The starting design was a 122-residue nanobody, modelled against a histidine kinase from Actinomycetes, possibly just one domain of that protein. Numbering is sequential along each chain and follows no antibody scheme.

Target: MERLPELVRSAGIPVTLSVTPVAVPRLLQLTAYRIVQEALSNVVQHAAASRAAVAVRVDGGALVVDVVDDGAARPSVQPGYGLSGMRERAALVGGTLSAGPDPGGGFRVHAELPLEAP

Starting nanobody: QVQLQESGGGLVQAGGSLRLSCAKSGRTGEIMAMGWFRQAPGKEREFVAAISVSGKYTNYADSVKGRFTILRDKGMNTAYLQMNSLEPEDTAVYYCAAVVLEEKGFDIETFWGQGTQVTVSS

This is the structural model for those sequences.
Amino acid sequence: MERLPELVRSAGIPVTLSVTPVAVPRLLQLTAYRIVQEALSNVVQHAAASRAAVAVRVDGGALVVDVVDDGAARPSVQPGYGLSGMRERAALVGGTLSAGPDPGGGFRVHAELPLEAP
Amino acid sequence: QVQLQESGGGLVQAGGSLRLSCAKSGRTGEIMAMGWFRQAPGKEREFVAAISVSGKYTNYADSVKGRFTILRDKGMNTAYLQMNSLEPEDTAVYYCAAVVLEEKGFDIETFWGQGTQVTVSS
Repeated sequence: MERLPELVRSAGIPVTLSVTPVAVPRLLQLTAYRIVQEALSNVVQHAAASRAAVAVRVDGGALVVDVVDDGAARPSVQPGYGLSGMRERAALVGGTLSAGPDPGGGFRVHAELPLEAP
Repeated sequence: QVQLQESGGGLVQAGGSLRLSCAKSGRTGEIMAMGWFRQAPGKEREFVAAISVSGKYTNYADSVKGRFTILRDKGMNTAYLQMNSLEPEDTAVYYCAAVVLEEKGFDIETFWGQGTQVTVSS
């Protein structure tokens, strides 16, 4: 998780980062990083967003990742928006990913990556 | 460079079985997870199954639960997909995927095979 601050700083828009410092398996840490990276890339390419928030925490036996922006909600996304790739990354580690308009405005990417004993 | 090779596809009658294999070549990087996806003509690629590096955690799409089983050989960089009770709707190109921790240990990358055709005739 220590690489998230640098990722957020390089996003090109203001991003609020909230990370609960907990020990999680390396695979999940790196998977979360890739999801955040791709989600922020989508936010920046969405010209209407002026800021985003990234939250990474452990809740209910899962590593929970949220990326929310303040841009216009776009329920229909163009090909190449990267949602299928993020869903695939989550699925390979047993997780789920959803994305769509946030009830408070903007667009939300939400992922849950189960913590499991090897 | 990591390469994935699928095998075991083919033509089978409805109700039949097939077993797919996926072998990783290249000695750099550690496999952290392996899985299978499929893509039917005109449809988006969809998740089928995944297995963790330990082999203890598995995940399946609802459409294949109870019919498909993913397995991994601990001593080899190989995953298997046992497909039973096949239906015409299972007809697709099946792709193997592997999540590999790079040699530096700081990044992961997902690699994909070239795909193997599975055709289920009614």

The nanobody sat across a largely helical surface. Its F37, A50, A97 and V99 gathered around target L92, while its framework R45 formed a salt bridge with target E88. In CDR3, I108 lay against target L27, L30, T31 and R34, and D107 paired with target R3 and R34. CDR2 reached the target's loops at G94, E116 and P118. All structures and outcomes here were computed, with none measured in a laboratory. Each round edited the nanobody and was compared with the baseline, the best design up to that point.

Round 1 combined S52→V, N59→Y and A97→N, and was predicted to be neutral. In CDR2, V52 reached target L27, and Y59 extended that position's contact from target G94 to V93. N97 touched target L92 as the alanine had, while the nanobody's I108 lost target T31. The added hydrophobic contact brought no net benefit, and the baseline stood.

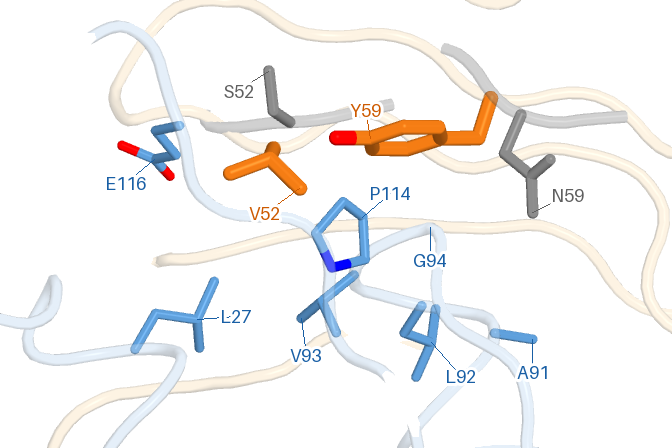
N59→Y and S52→V near target L27, V93 and G94, with old side chains gray, new ones orange and target residues blue. Dashes in these pictures mark polar contacts in a single prediction; the text counts only contacts that most of the models share.

With S52→G, G105→Y and D107→A in round 2, predicted affinity decreased. Alanine could not maintain the aspartate's salt bridges to target R3 and R34, and position 105 lost its backbone hydrogen bond to target R26. G52 only grazed target P118. Stripping CDR3 of these polar links may have been costly, though no edit was tested alone. The edits were dropped.

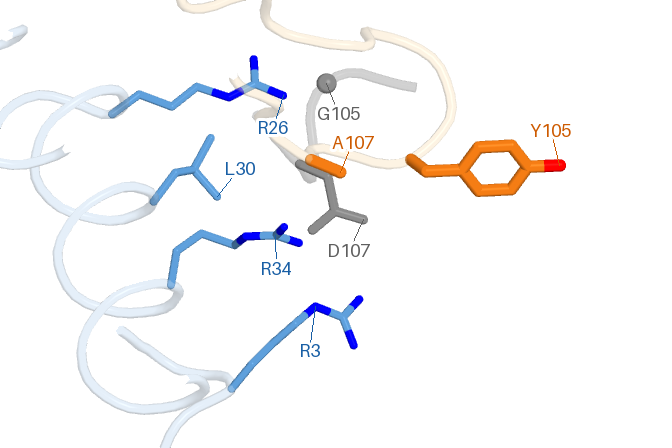
D107→A and G105→Y beside target R3, R26 and R34.

Round 3 made a single CDR2 edit, Y57→R, which was predicted to improve binding. The tyrosine had rested on target E116. The arginine instead hydrogen-bonded to the backbone of target L92 and lay against V93 and G94, while the nanobody's N59 gained a bond to the backbone of target A91. A long, flexible hydrogen-bond donor probably suited the carbonyls exposed where this helix ends. This design became the baseline.

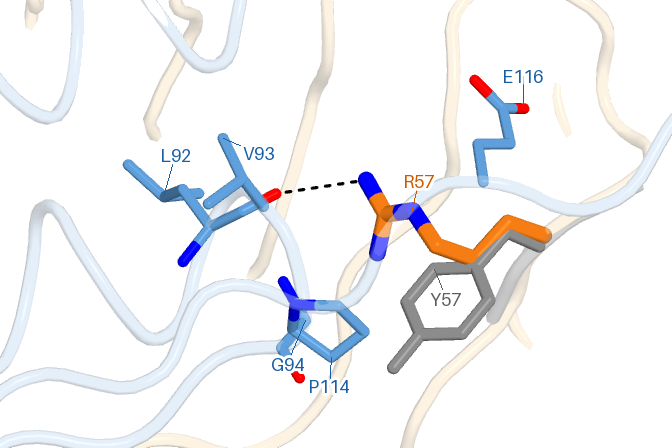
Y57→R with target L92, V93, G94 and E116.

K104→G, I108→L and E109→D, the CDR3 edits of round 4, were predicted to be deleterious. L108 kept target L27, L30 and the backbone bond to R34, but no longer touched T31. Position 104 stayed clear of the target, and position 109 still only brushed target R34. Such small contact changes did not clearly explain the result, and the baseline was retained.

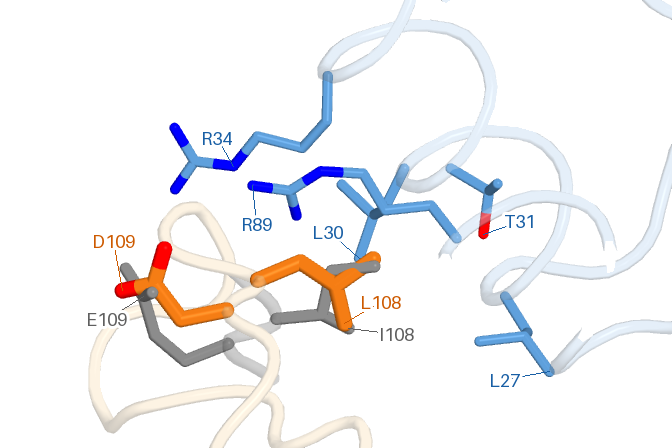
I108→L and E109→D near target L27, L30, T31 and R34.

Round 5 brought R57→L, N59→A, L101→Y and D107→G, and predicted affinity was essentially unchanged. The CDR2 edits removed hydrogen bonds to the backbone of target L92 and A91, and G107 gave up the salt bridge to target R3. However, Y101 settled against target R26 and L30, and the nanobody's E30 paired with target R26. These gains may have offset the losses. The baseline stayed.

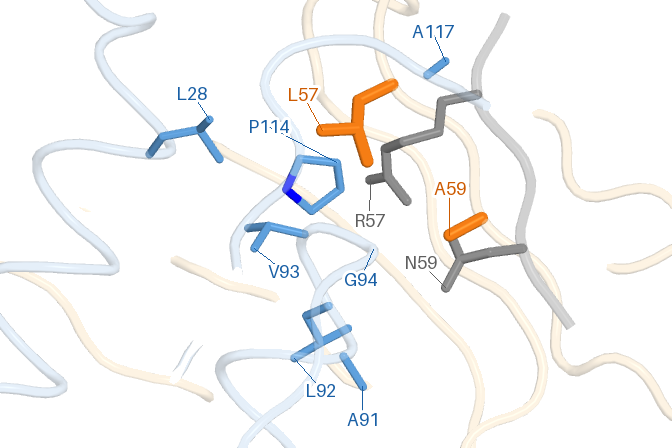
R57→L and N59→A beside target A91, L92, V93 and G94.

In round 6, A50→Y, K56→V and N59→H were expected to reduce affinity sharply. Y50 spread from target L92 onto V93 and G94, while the nanobody's R57 lost V93 and its bond to L92. H59 lacked the asparagine's bond to target A91, and position 56 remained peripheral. The bulky ring may have crowded R57 out despite adding contact of its own. None of the edits was kept.

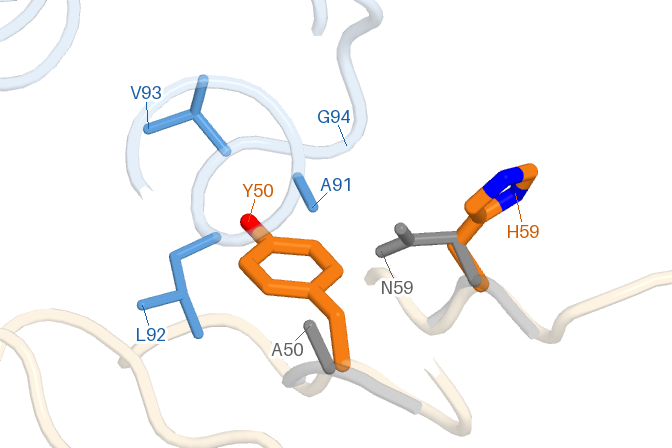
A50→Y and N59→H with target A91, L92, V93 and G94.

S52→P, F106→A and T110→A followed in round 7 and were predicted to impair binding severely. The edited sites changed little: A106 kept the backbone bond to target R3, A110 skimmed target R89, and P52 made no lasting contact. Yet the nanobody's R57 and N59 lost their bonds to target L92 and A91. Proline may have distorted CDR2, but that remained unproven. The baseline held.

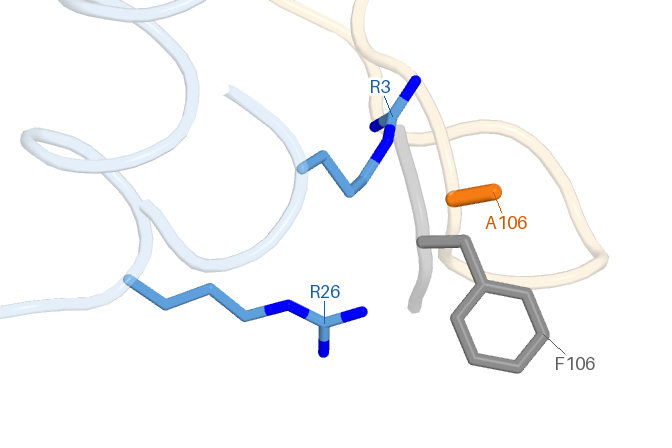
F106→A near target R3 and R26.

Round 8 introduced S52→D, F106→L, I108→L and T110→L, and predicted affinity increased. L106 traded a backbone bond for packing against target R3, and L110 leaned on target R89, which threonine had scarcely reached. Leucine plausibly suited the nonpolar stems of these arginines. L108 gave up target L27 and T31 but added a backbone bond to R89, while D52 just grazed target L27. The nanobody's R57 also moved its hydrogen bonding from target L92 toward the backbone of V93 and P114. The whole set was carried forward, including the I108→L that had been part of round 4's decline.

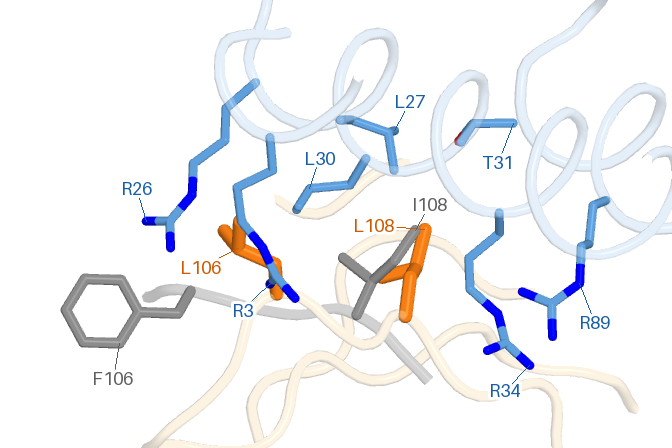
I108→L and F106→L among target R3, L30, R34 and R89.

For R57→V, L106→P and L110→F in round 9, the predicted effect was strongly deleterious. V57 still touched target A117 but could not replace arginine's hydrogen bonds to the backbone of target V93, P114 and L115. P106 retained target R3, and F110 added target L92. Losing the CDR2 anchor was a plausible cause, although proline could also have strained CDR3. The edits were discarded.

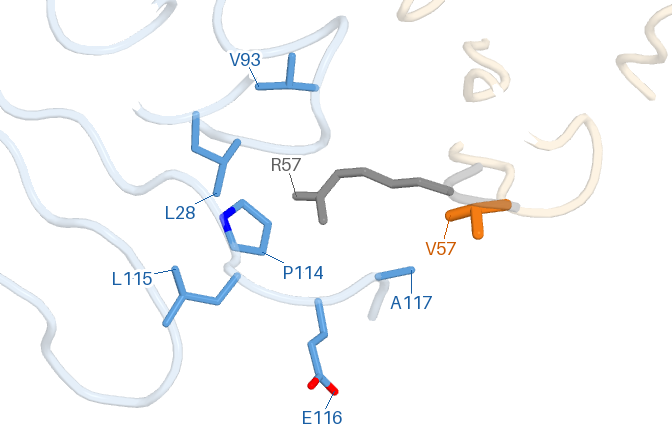
R57→V with target V93, P114, L115 and A117.

Round 10 tried D52→N, V99→I and L106→F, and predicted affinity fell steeply. I99 made firmer contact with target L92, but F106 only skimmed target R3, where leucine had packed. N52 brushed target A117 rather than L27, and the nanobody's R57 lost its bonds to target V93 and P114. Loosening both loops probably outweighed the gain at L92, and the baseline remained.

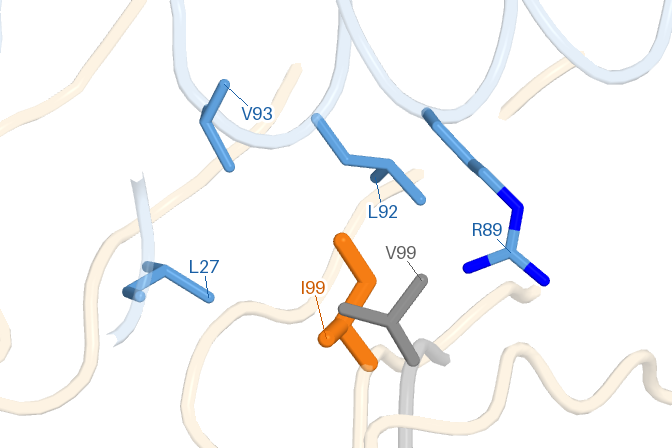
V99→I near target L27, R89 and L92.

The edits of round 11, I31→V, A33→V and V99→L, were expected to enhance affinity. In CDR1, V33 pressed against target L27 and L92, which alanine had hardly touched, while V31 stayed off the interface. L99 closed on target L92, as did the nanobody's F47 and A97, and its G105 bonded to target R26. Slightly larger aliphatic side chains seemed to fill space around L92, though their separate contributions were unresolved. This became the new baseline.

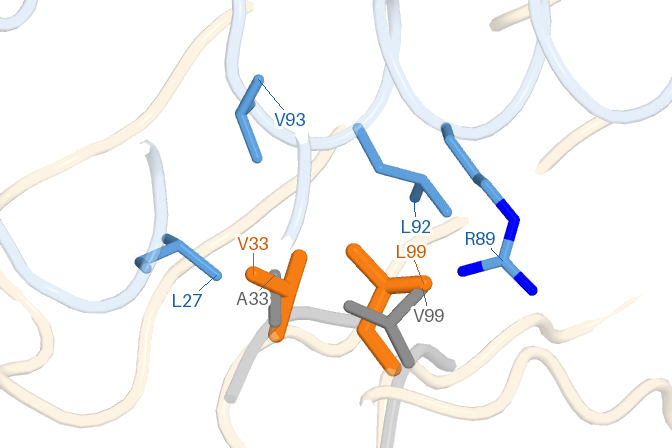
V99→L and A33→V around target L27 and L92.

Round 12 tested E109→D alone, which was predicted to be neutral. The shorter acid preserved the salt bridge with target R34, suggesting that this pairing tolerated either length. The baseline kept its glutamate.

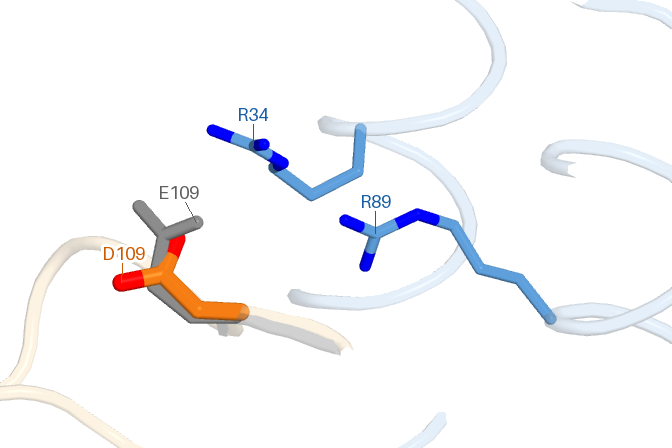
E109→D beside target R34 and R89.

A50→S, T58→V, L99→R and L108→F made up round 13 and were predicted to impair binding greatly. R99 still touched target L92 but placed a positive charge near target R89, a likely source of repulsion. F108 added target L27 and switched its backbone bond from R89 to R34, while the nanobody's G105 and L106 lost their bonds to target R26 and R3. S50 gained a hydrogen bond to target L92, and position 58 stayed marginal. The set was not adopted.

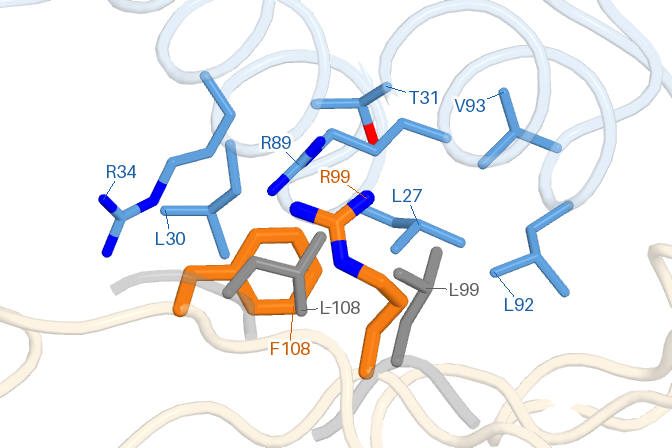
L108→F and L99→R with target L27, L30, R89 and L92.

Predicted affinity decreased with round 14's V33→I, L106→W and L110→Q. I33 exchanged target L27 for V93, and Q110 lost leucine's close fit against target R89. W106 spread over target R3, Q29, L30 and Y33 but lacked the backbone bond to R3. The nanobody's links from G105 to target R26 and from E109 to target R34 also disappeared, so CDR3 may have shifted to fit the larger ring. The baseline was unchanged.

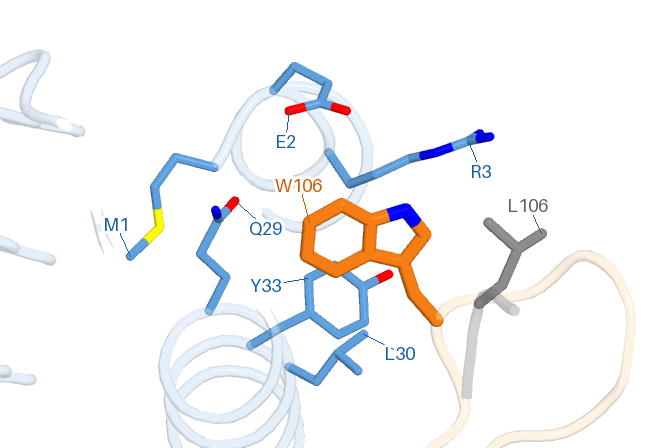
L106→W against target R3, Q29, L30 and Y33.

Round 15 joined S54→G and K56→G with E109→D, leaving predicted affinity about the same. Neither CDR2 position held the target before or after, and D109 again paired with target R34. The nanobody gained a salt bridge from D107 to target R3 and lost the one from R45 to target E88, perhaps an even trade. The edits were not retained.

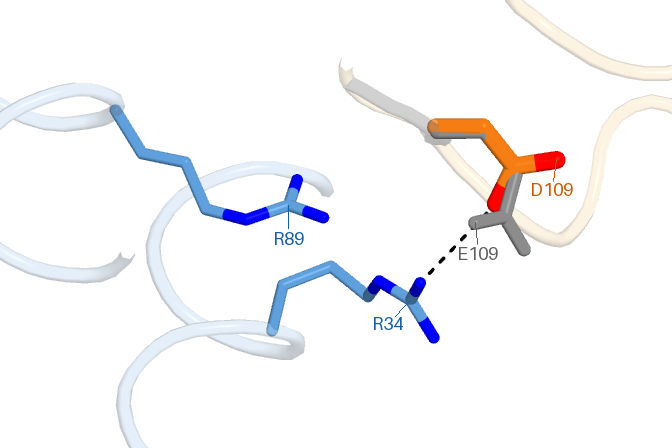
E109→D with target R34 and R89.

In round 16, E109→Q was predicted to have no appreciable effect on binding. Removing the charge broke the salt bridge to target R34, leaving glutamine in faint contact with target R89. The bridge therefore appeared to contribute little, perhaps because water competed for the charges. The baseline stood.

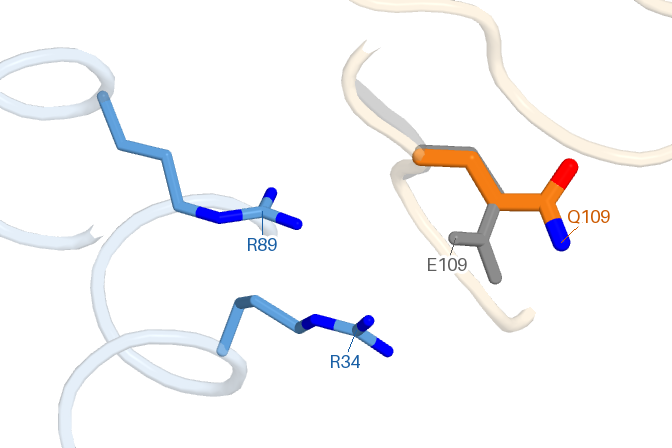
E109→Q near target R34 and R89.

Round 17 applied G35→W, L106→Y, L108→E and L110→H, and was predicted to be highly deleterious. No reliable bound arrangement emerged, so new contacts could not be assigned. The leucines had covered target R3, L30 and R89, and G35 had sat at the edge of target L92. Adding bulk there while making CDR3 more polar may have spoiled the fit. The edits were rejected.

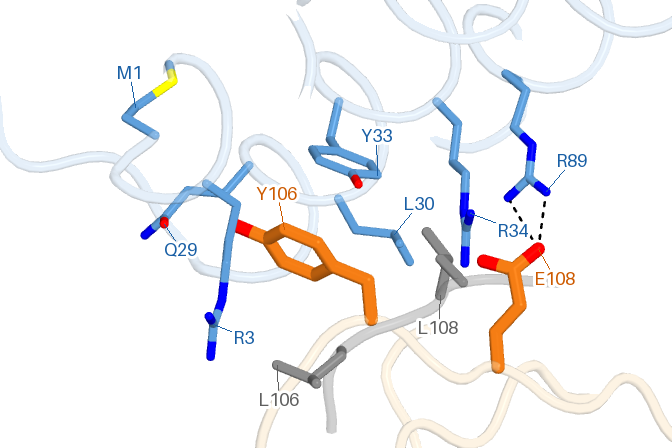
L106→Y and L108→E with target R3, L30, R34 and R89.

The best design overall came from round 11 and carried I31→V, A33→V, S52→D, Y57→R, V99→L, F106→L, I108→L and T110→L. It was predicted to bind far better than the start, with a confidently modelled interface.

Final nanobody: QVQLQESGGGLVQAGGSLRLSCAKSGRTGEVMVMGWFRQAPGKEREFVAAIDVSGKRTNYADSVKGRFTILRDKGMNTAYLQMNSLEPEDTAVYYCAALVLEEKGLDLELFWGQGTQVTVSS

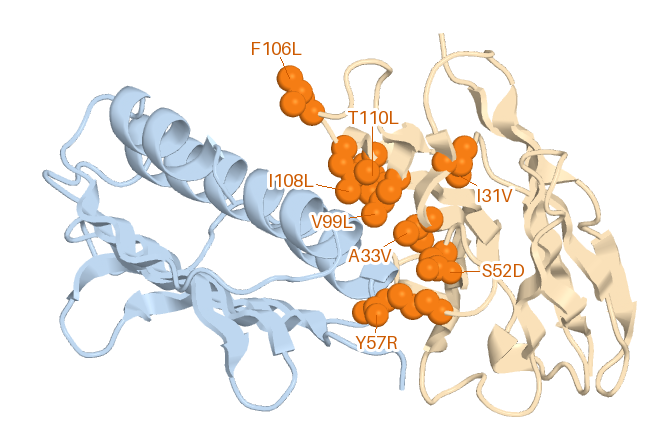
The whole final complex, with the target pale blue, the nanobody pale orange and side chains that differ from the start as orange spheres.

The predictions favored a close hydrophobic fit around target L92 and L27, supplied by the nanobody's M32, V33, F37, F47, A50, A97 and L99. They also favored arginine at nanobody position 57 to donate hydrogen bonds to the target backbone at V93, P114 and L115. This was the only improvement isolated to one edit, although one combination replaced it without net loss. In CDR3, the preferred design placed leucines at 106, 108 and 110 against target R3, L30 and R89, supported by backbone hydrogen bonds. Target arginines did not necessarily call for acidic partners, since the charge at nanobody position 109 appeared dispensable.

The predictions argued against large aromatics at nanobody positions 35 and 50, positive charge at 99 near target R89, proline at 52 or 106, and bulky or polar replacements for those CDR3 leucines. These cautions all came from combined edits, so they applied less certainly to any single substitution. Extra contact tended to be favored only when the other loops kept their hold on the target.